Nanobody variants against a bacterial acetyltransferase

The target, a bacterial acetyltransferase: MDWQYENGRIYSTDENGELMCEATFIRKENGEMDIDHTYVNPVLRGQGVAAQMMEVVAEYFRKEQLKTTATCSYANIWLKRHEKLYPDILSEDTSDQAVACKIDGKH

The starting nanobody, numbered sequentially along its chain: QLQLVESGGGLVQAGGSMRLSCAASGSKFGNTSGWHRQAPGKQRELVAAINSRSTVYDDSVKGRFTISRDNTKNTVYLQMNSLKVEDTAVYYCARMGDSTLEWDYWGQGTQVTVSS

Predicted starting complex, target first:
């Protein structure tokens, strides 16, 4: 997939410009990030795109030496399950509670 | 359906080396794969994990074991050097479910026995 990087957003589109997947994140007052939304187009369900997207996001935060929380539930769980692979990007702020974040057709 | 098949296990003397292979069929390897092991009477434990960009190791195997993958062969490897009797276990290849974020797919296991 071809990844596009914007301020607060990493995403990919198809040949026709249709959004295929997206992660958004905001900068918190302490200078760290929070991943607040993930989206995968329904046509890509079952193809591991959400996990690919999280790897891209995690590597971006690593390269930029940023730490993150996740209020998006998928991203939150993904970070926890991958904490041994990505301990360097995990915020010590434990106040990140999962918010209703969906990887469905909404964006 | 994703099917995982381990190979390469067997008997080896302490200090020796062994390479395990895990071939995937039915689909390509997902984003996160790992090797787990289970010694008799113990719980299954993660030994090493790999995704497209990173690797991690249990502290007991760091510097001795190397996980790698070859996407063209749909195969994940575990190179085990400086083997110890404590490494004796059944070794399982596993893949994480990308939606469930659990270890959903498991091979049948291959026995590794390290003799003193």
């Amino acid at each position: 997939m071809d990844w596009q990087y914007e301020n607060g957003r990493i995403y990919s589109t198809d040949e026709n410009g249709e959004l295929m997947c997206e992660a958004t994140f905001i900068r918190k007052e302490n200078g760290e990030m929070d991943i607040d939304h993930t989206y995968v187009n329904p046509v890509l369900r079952g193809q591991g795109v959400a996990a690919q997207m999280m790897e891209v996001v995690a590597e971006y935060f690593r390269k930029e030496q940023l730490k993150t929380t996740a209020t998006c539930s998928y991203a939150n769980i993904w970070l926890k399950r991958h904490e041994k692979l990505y301990p360097d990007i995990l915020s010590e702020d434990t106040s990140d509670q999962a918010v209703a974040c969906k990887i469905d057709g909404k964006h | 359906q994703l099917q995982l098949v381990e190979s390469g296990g067997g008997l080896v003397q302490a200090g020796g080396s062994m390479r395990l292979s895990c071939a995937a069929s039915g689909s390509k390897f997902g984003n996160t794969s790992g090797w787990h092991r289970q010694a008799p009477g113990k719980q299954r434990e993660l030994v090493a994990a790999i995704n497209s960009r990173s690797t991690v190791y249990d502290d007991s195997v760091k510097g001795r074991f190397t996980i790698s993958r070859d996407n063209t062969k749909n195969t994940v490897y575990l190179q085990m050097n400086s083997l110890k009797v404590e490494d004796t276990a059944v070794y399982y290849c596993a893949r994480m479910g990308d939606s469930t974020l659990e270890w959903d797919y498991w091979g049948q296991g291959t026995q590794v026995t390290v003799s003193s």

All structures and outcomes here come from computational prediction, and none has been confirmed by experiment.

1. Q: What happens when the nanobody's alanine 49 goes to tryptophan and methionine 96 to serine? Ala49, in CDR2, grazes target Leu85, while Met96, in CDR3, rests against target His82. A: Predicted binding is far weaker, and the starting sequence remains the baseline. The design has no reliable placement on the target. Tryptophan may crowd the interface, or serine may leave a gap, but the two effects cannot be separated.

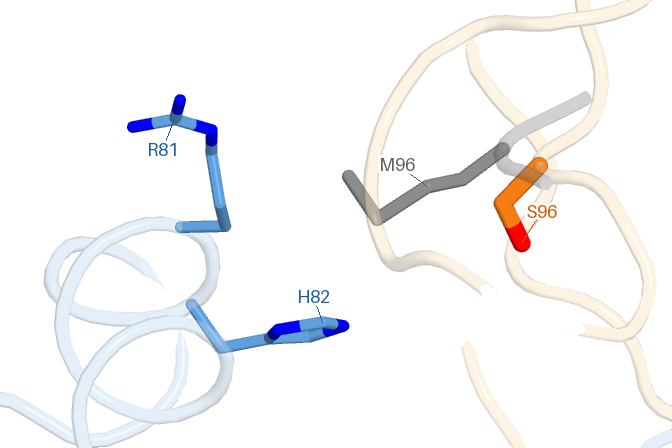
Methionine 96 to serine, overlaid on the baseline pose near target Arg81 and His82, with the old side chain gray, the new one orange and target residues blue. Dashes in these pictures mark polar contacts in a single prediction; only those that persist from model to model count as bonds in the text.

2. Q: How does leucine 101 to threonine fare? This CDR3 leucine lies against target Tyr74, Ile77 and Trp78, and its backbone hydrogen bonds to target Arg81. A: The design is a much poorer predicted binder, with no dependable bound structure. Threonine is probably too short and polar to cover this hydrophobic patch.

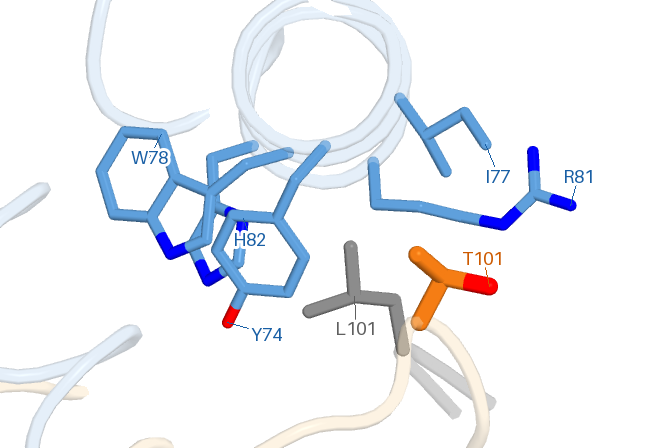
Leucine 101 to threonine, overlaid on the baseline pose near target Tyr74, Ile77, Trp78 and Arg81.

3. Q: What about serine 99 to aspartate, at a CDR3 position that only brushes target Tyr74? A: The mutation is predicted to be beneficial and joins the baseline. Asp99 makes only glancing contact with target Gly46 and Tyr74, which does not explain the gain.

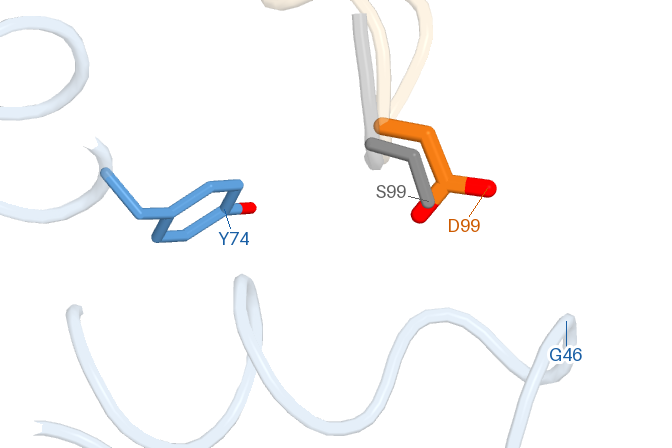
Serine 99 to aspartate, with target Gly46 and Tyr74.

4. Q: What follows from glycine 30 to serine together with asparagine 31 to histidine? In CDR1, Gly30 has no consistent contact with the target, and Asn31 leans on target Glu55. A: Predicted binding is stronger, and both mutations are carried forward. Ser30 still has no steady partner, but His31 spreads across target Gly48, Ala51, Gln52 and Glu55. The ring's broader coverage is a plausible cause, although neither mutation is tested alone.

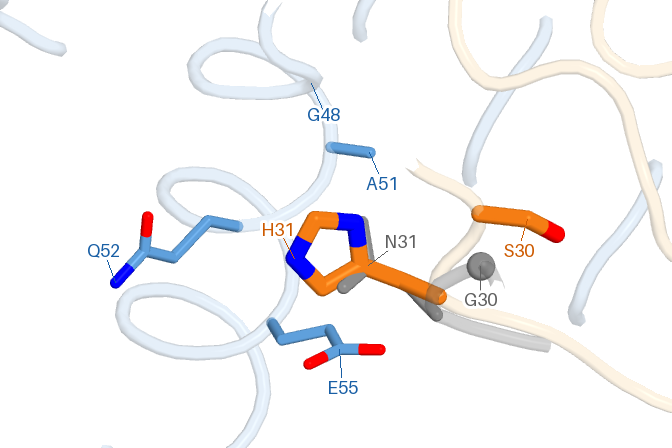
Asparagine 31 to histidine and glycine 30 to serine, with target Gly48, Ala51, Gln52 and Glu55.

5. Q: What does serine 54 to glycine do? This CDR2 serine hydrogen bonds to target Arg62 and sits against target Leu85 and Tyr86. A: It is predicted to weaken binding greatly, and the nanobody's position becomes uncertain. Glycine removes the side chain and frees the backbone, so lost packing or a looser loop could be responsible.

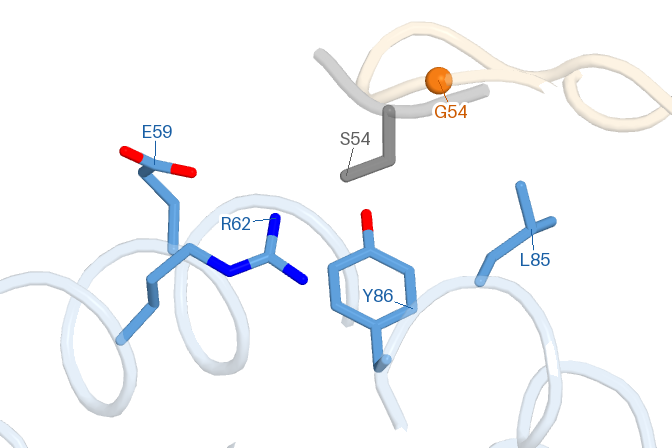
Serine 54 to glycine, with target Glu59, Arg62, Leu85 and Tyr86.

6. Q: And asparagine 51 to tryptophan? In CDR2, Asn51 touches target Glu55 and Tyr86 and hydrogen bonds to the latter. A: This is a far poorer predicted binder, for which no convincing complex emerges. The large indole probably does not fit where a compact amide makes its hydrogen bond.

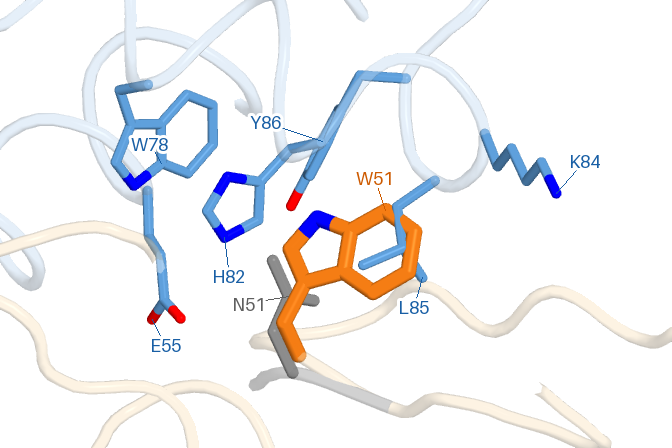
Asparagine 51 to tryptophan, overlaid on the baseline pose near target Glu55, His82, Leu85 and Tyr86.

7. Q: How do alanine 49 to asparagine and serine 54 to lysine fare together? The nanobody's Ala49 just reaches target Leu85, while its Ser54 hydrogen bonds to target Arg62 and contacts target Leu85 and Tyr86. A: The pair is predicted to be strongly deleterious, leaving no trustworthy binding geometry. Lysine could be repelled by the positive charge of target Arg62, though the larger, polar residue at nanobody position 49 may also contribute.

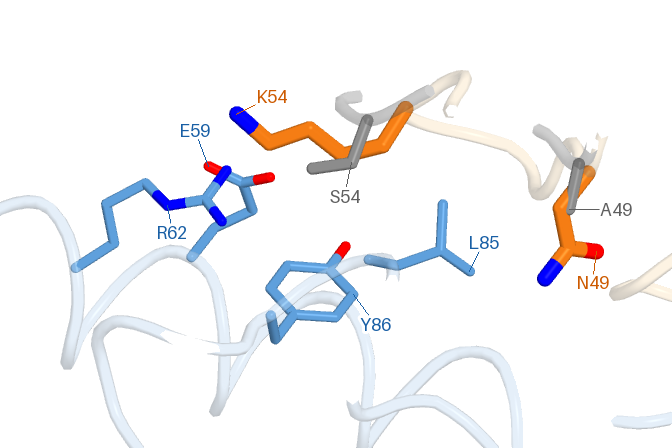
Serine 54 to lysine and alanine 49 to asparagine, with target Glu59, Arg62, Leu85 and Tyr86.

8. Q: What is the effect of histidine 31 to phenylalanine? The CDR1 histidine covers target Gly48, Ala51, Gln52 and Glu55. A: Predicted binding is weaker, so His31 stays. Phe31 loses touch with target Ala51 while keeping the other neighbors. A ring with no polar atoms may be a poor match for the target's glutamine and glutamate here.

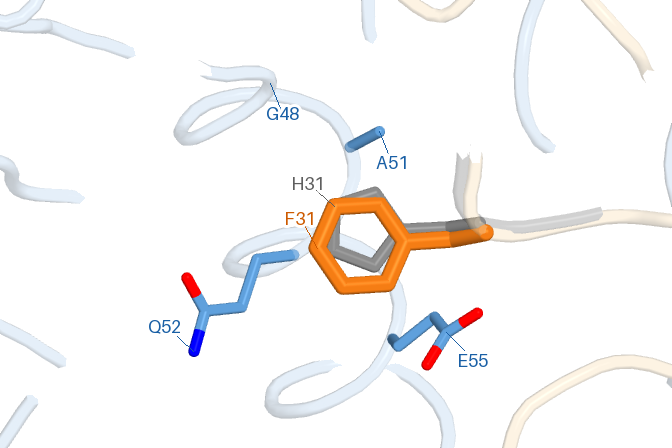
Histidine 31 to phenylalanine, with target Gly48, Ala51, Gln52 and Glu55.

9. Q: What happens with threonine 32 to valine? This CDR1 threonine both rests on target His82 and hydrogen bonds to it. A: The mutation is predicted to weaken binding sharply, and the design cannot be placed with confidence. Valine has nearly the same shape but carries a methyl in place of the hydroxyl, which suggests that the hydrogen bond matters.

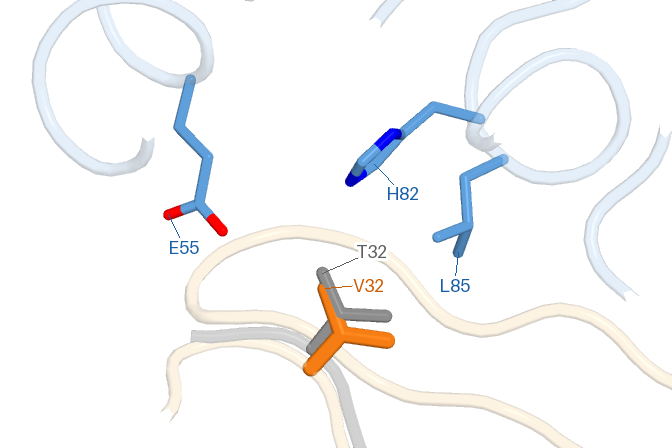
Threonine 32 to valine, with target Glu55, His82 and Leu85.

10. Q: What if histidine 31 to phenylalanine comes with glutamate 102 to aspartate? The histidine meets target Gly48, Ala51, Gln52 and Glu55, and Glu102, in CDR3, forms a salt bridge with target Arg81. A: The design is a poorer predicted binder than the baseline. Asp102 keeps the salt bridge, while Phe31 touches only target Gly48 and Gln52. Since phenylalanine alone is unfavorable in design 8, it may account for this result too.

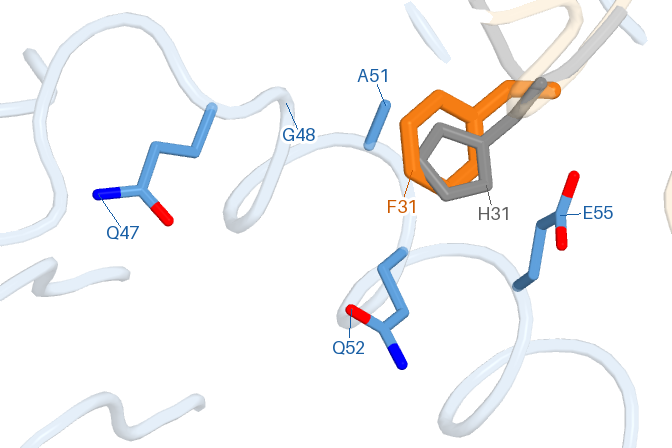
Histidine 31 to phenylalanine, with target Gln47, Gly48, Ala51, Gln52 and Glu55.

11. Q: How does valine 56 to alanine fare? This CDR2 valine lies against target Lys84 and Leu85. A: The design is a better predicted binder and becomes the baseline. Ala56 keeps the same neighbors. Elsewhere in the nanobody, Ala49 now settles against target Leu85, and Ser54 gains a hydrogen bond to that leucine's backbone. The smaller side chain may let CDR2 sit closer to the target helix.

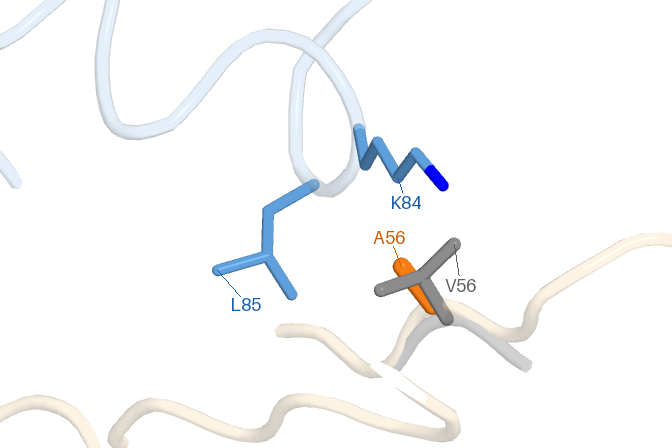
Valine 56 to alanine, with target Lys84 and Leu85.

12. Q: What about serine 54 to isoleucine? The serine now hydrogen bonds to target Arg62 and the backbone of target Leu85, and nestles against target Leu85 and Tyr86. A: The mutation is predicted to be neutral, and the baseline keeps serine. Ile54 retains the packing without the hydrogen bonds, and nanobody Asn51 stops resting on target Tyr86. Hydrophobic bulk may compensate for the missing bonds, which glycine cannot do.

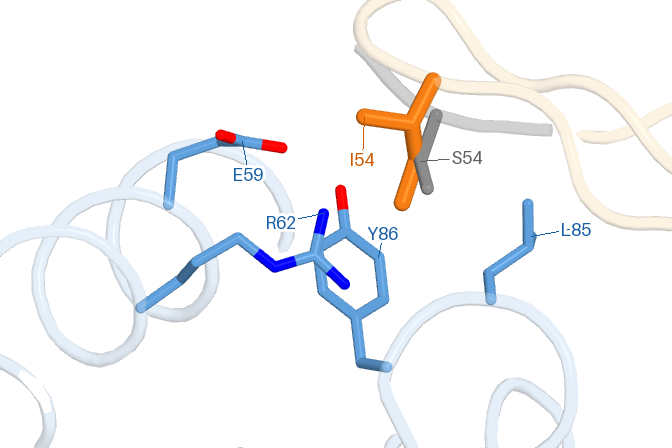
Serine 54 to isoleucine, with target Glu59, Arg62, Leu85 and Tyr86.

13. Q: What comes of threonine 32 to asparagine plus arginine 53 to lysine? In CDR1, Thr32 hydrogen bonds to target His82, and in CDR2, Arg53 lies along target Glu59. A: Predicted binding is much weaker. Asn32 still bonds to target His82 and also presses against it, and Lys53 still meets target Glu59. Nanobody Ser54 trades its bond to the backbone of target Leu85 for one to target Glu59, while nanobody His31 and Asn51 lose packing against target Gly48 and Tyr86, respectively. The interface may have shifted, but these changes do not clearly explain so large a drop or single out either mutation.

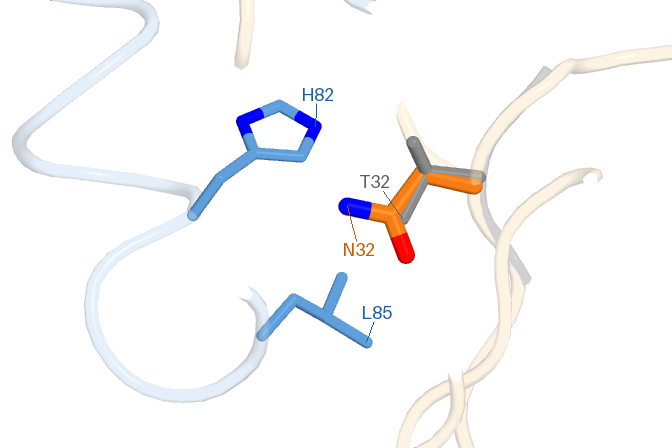
Threonine 32 to asparagine, with target His82 and Leu85.

14. Q: What does methionine 96 to leucine do? In the baseline, this CDR3 methionine contacts target Arg81 and His82. A: Predicted binding is about the same, and methionine stays. Leu96 reaches only target Arg81. The nanobody's Asn51 and Ser54 lose packing against target Tyr86, and Ser54 also loses its bond to the backbone of target Leu85. A hydrophobic side chain of similar size appears to be enough here.

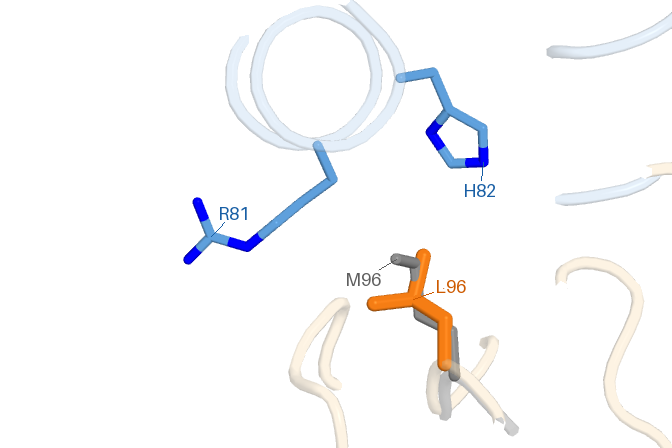
Methionine 96 to leucine, with target Arg81 and His82.

15. Q: How do phenylalanine 29 to tyrosine and serine 52 to aspartate fare? Phe29, in CDR1, has no regular partner on the target, while Ser52, in CDR2, hydrogen bonds to target Glu55. A: Together they are predicted to be deleterious. Tyr29 likewise makes no steady contact. Asp52 sits against target Glu55 without the hydrogen bond, and nanobody Asn51 loses its packing against target Tyr86. Repulsion between the neighboring negative charges is the likeliest reason, though the aspartate is not tested alone.

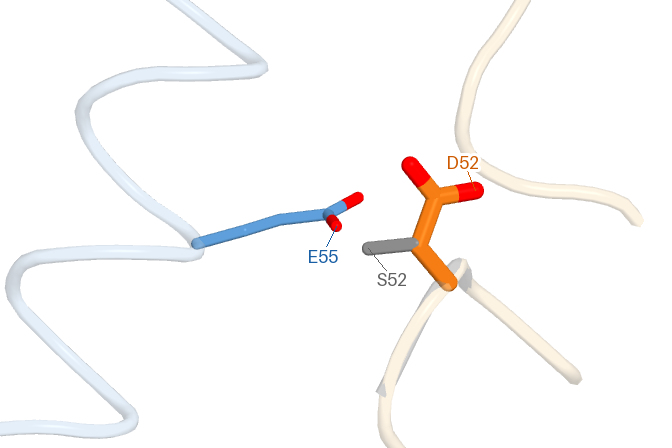
Serine 52 to aspartate, with target Glu55.

16. Q: And aspartate 98 to leucine? This CDR3 aspartate touches target Gly48 and Ala51, and its backbone hydrogen bonds to target Tyr74. A: The mutation is predicted to weaken binding. Leu98 preserves those contacts, but nanobody Ser54 loses its bond to the backbone of target Leu85 and its packing against target Leu85 and Tyr86. The local contacts offer no explanation, though leucine might alter how the whole nanobody sits.

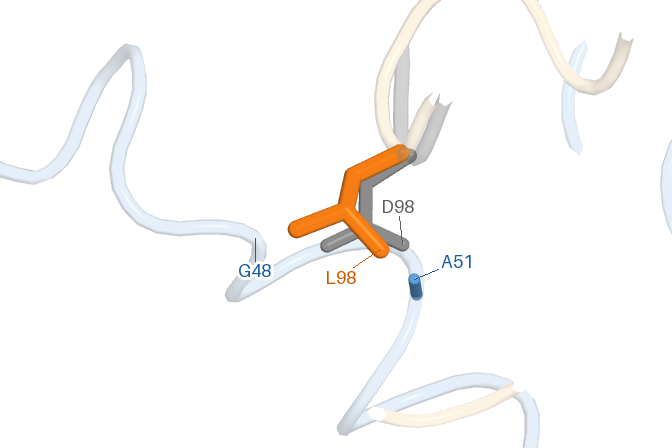
Aspartate 98 to leucine, with target Gly48 and Ala51.

17. Q: What is the effect of histidine 31 to tyrosine? The histidine lies across target Gly48, Ala51, Gln52 and Glu55, and hydrogen bonds to the glycine's backbone. A: Predicted binding is essentially unchanged, and the baseline stands. Tyr31 covers the same residues and hydrogen bonds to target Gln52 instead. Set beside phenylalanine, this suggests that the site prefers a ring with a polar group.

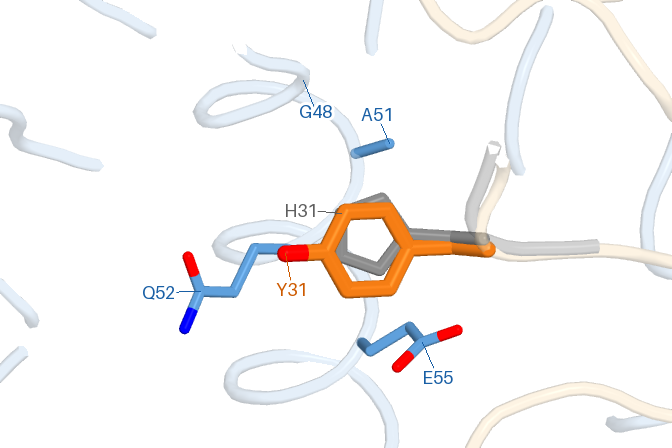
Histidine 31 to tyrosine, with target Gly48, Ala51, Gln52 and Glu55.

The best of the series is design 11, a far better predicted binder than the start, with a confidently modelled interface. It carries glycine 30 to serine, asparagine 31 to histidine, valine 56 to alanine and serine 99 to aspartate.

Its sequence: QLQLVESGGGLVQAGGSMRLSCAASGSKFSHTSGWHRQAPGKQRELVAAINSRSTAYDDSVKGRFTISRDNTKNTVYLQMNSLKVEDTAVYYCARMGDDTLEWDYWGQGTQVTVSS

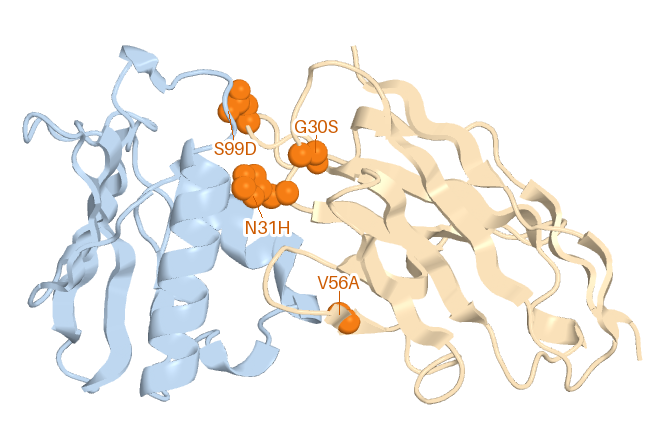
The whole final complex, with the target pale blue, the nanobody pale orange and the side chains that differ from the start as orange spheres.

On this largely helical site, the predictions favor a binder that engages with all three CDRs. In CDR1, they favor a polar ring, histidine or tyrosine, at position 31 against target Gly48, Ala51, Gln52 and Glu55, and threonine at 32 to hydrogen bond with target His82.

In CDR2, they mostly favor compact residues: Asn51 bonding to target Tyr86, Ser52 bonding to target Glu55, and alanines at 49 and 56 against target Leu85. The longer Arg53 lies beside target Glu59. Position 54 appears to need a side chain that packs against target Leu85 and Tyr86, and either serine or isoleucine serves.

In CDR3, they favor Leu101 on the hydrophobic patch of target Tyr74, Ile77 and Trp78, methionine or leucine at 96, and aspartates at 98 and 99, with Glu102 paired to target Arg81.

The single changes to avoid in the nanobody, by these predictions, are phenylalanine at 31, valine at 32, tryptophan at 51, glycine at 54, leucine at 98 and threonine at 101. Paired mutations also argue, less directly, against enlarging position 49, placing a negative charge beside target Glu55, or placing a positive one beside target Arg62.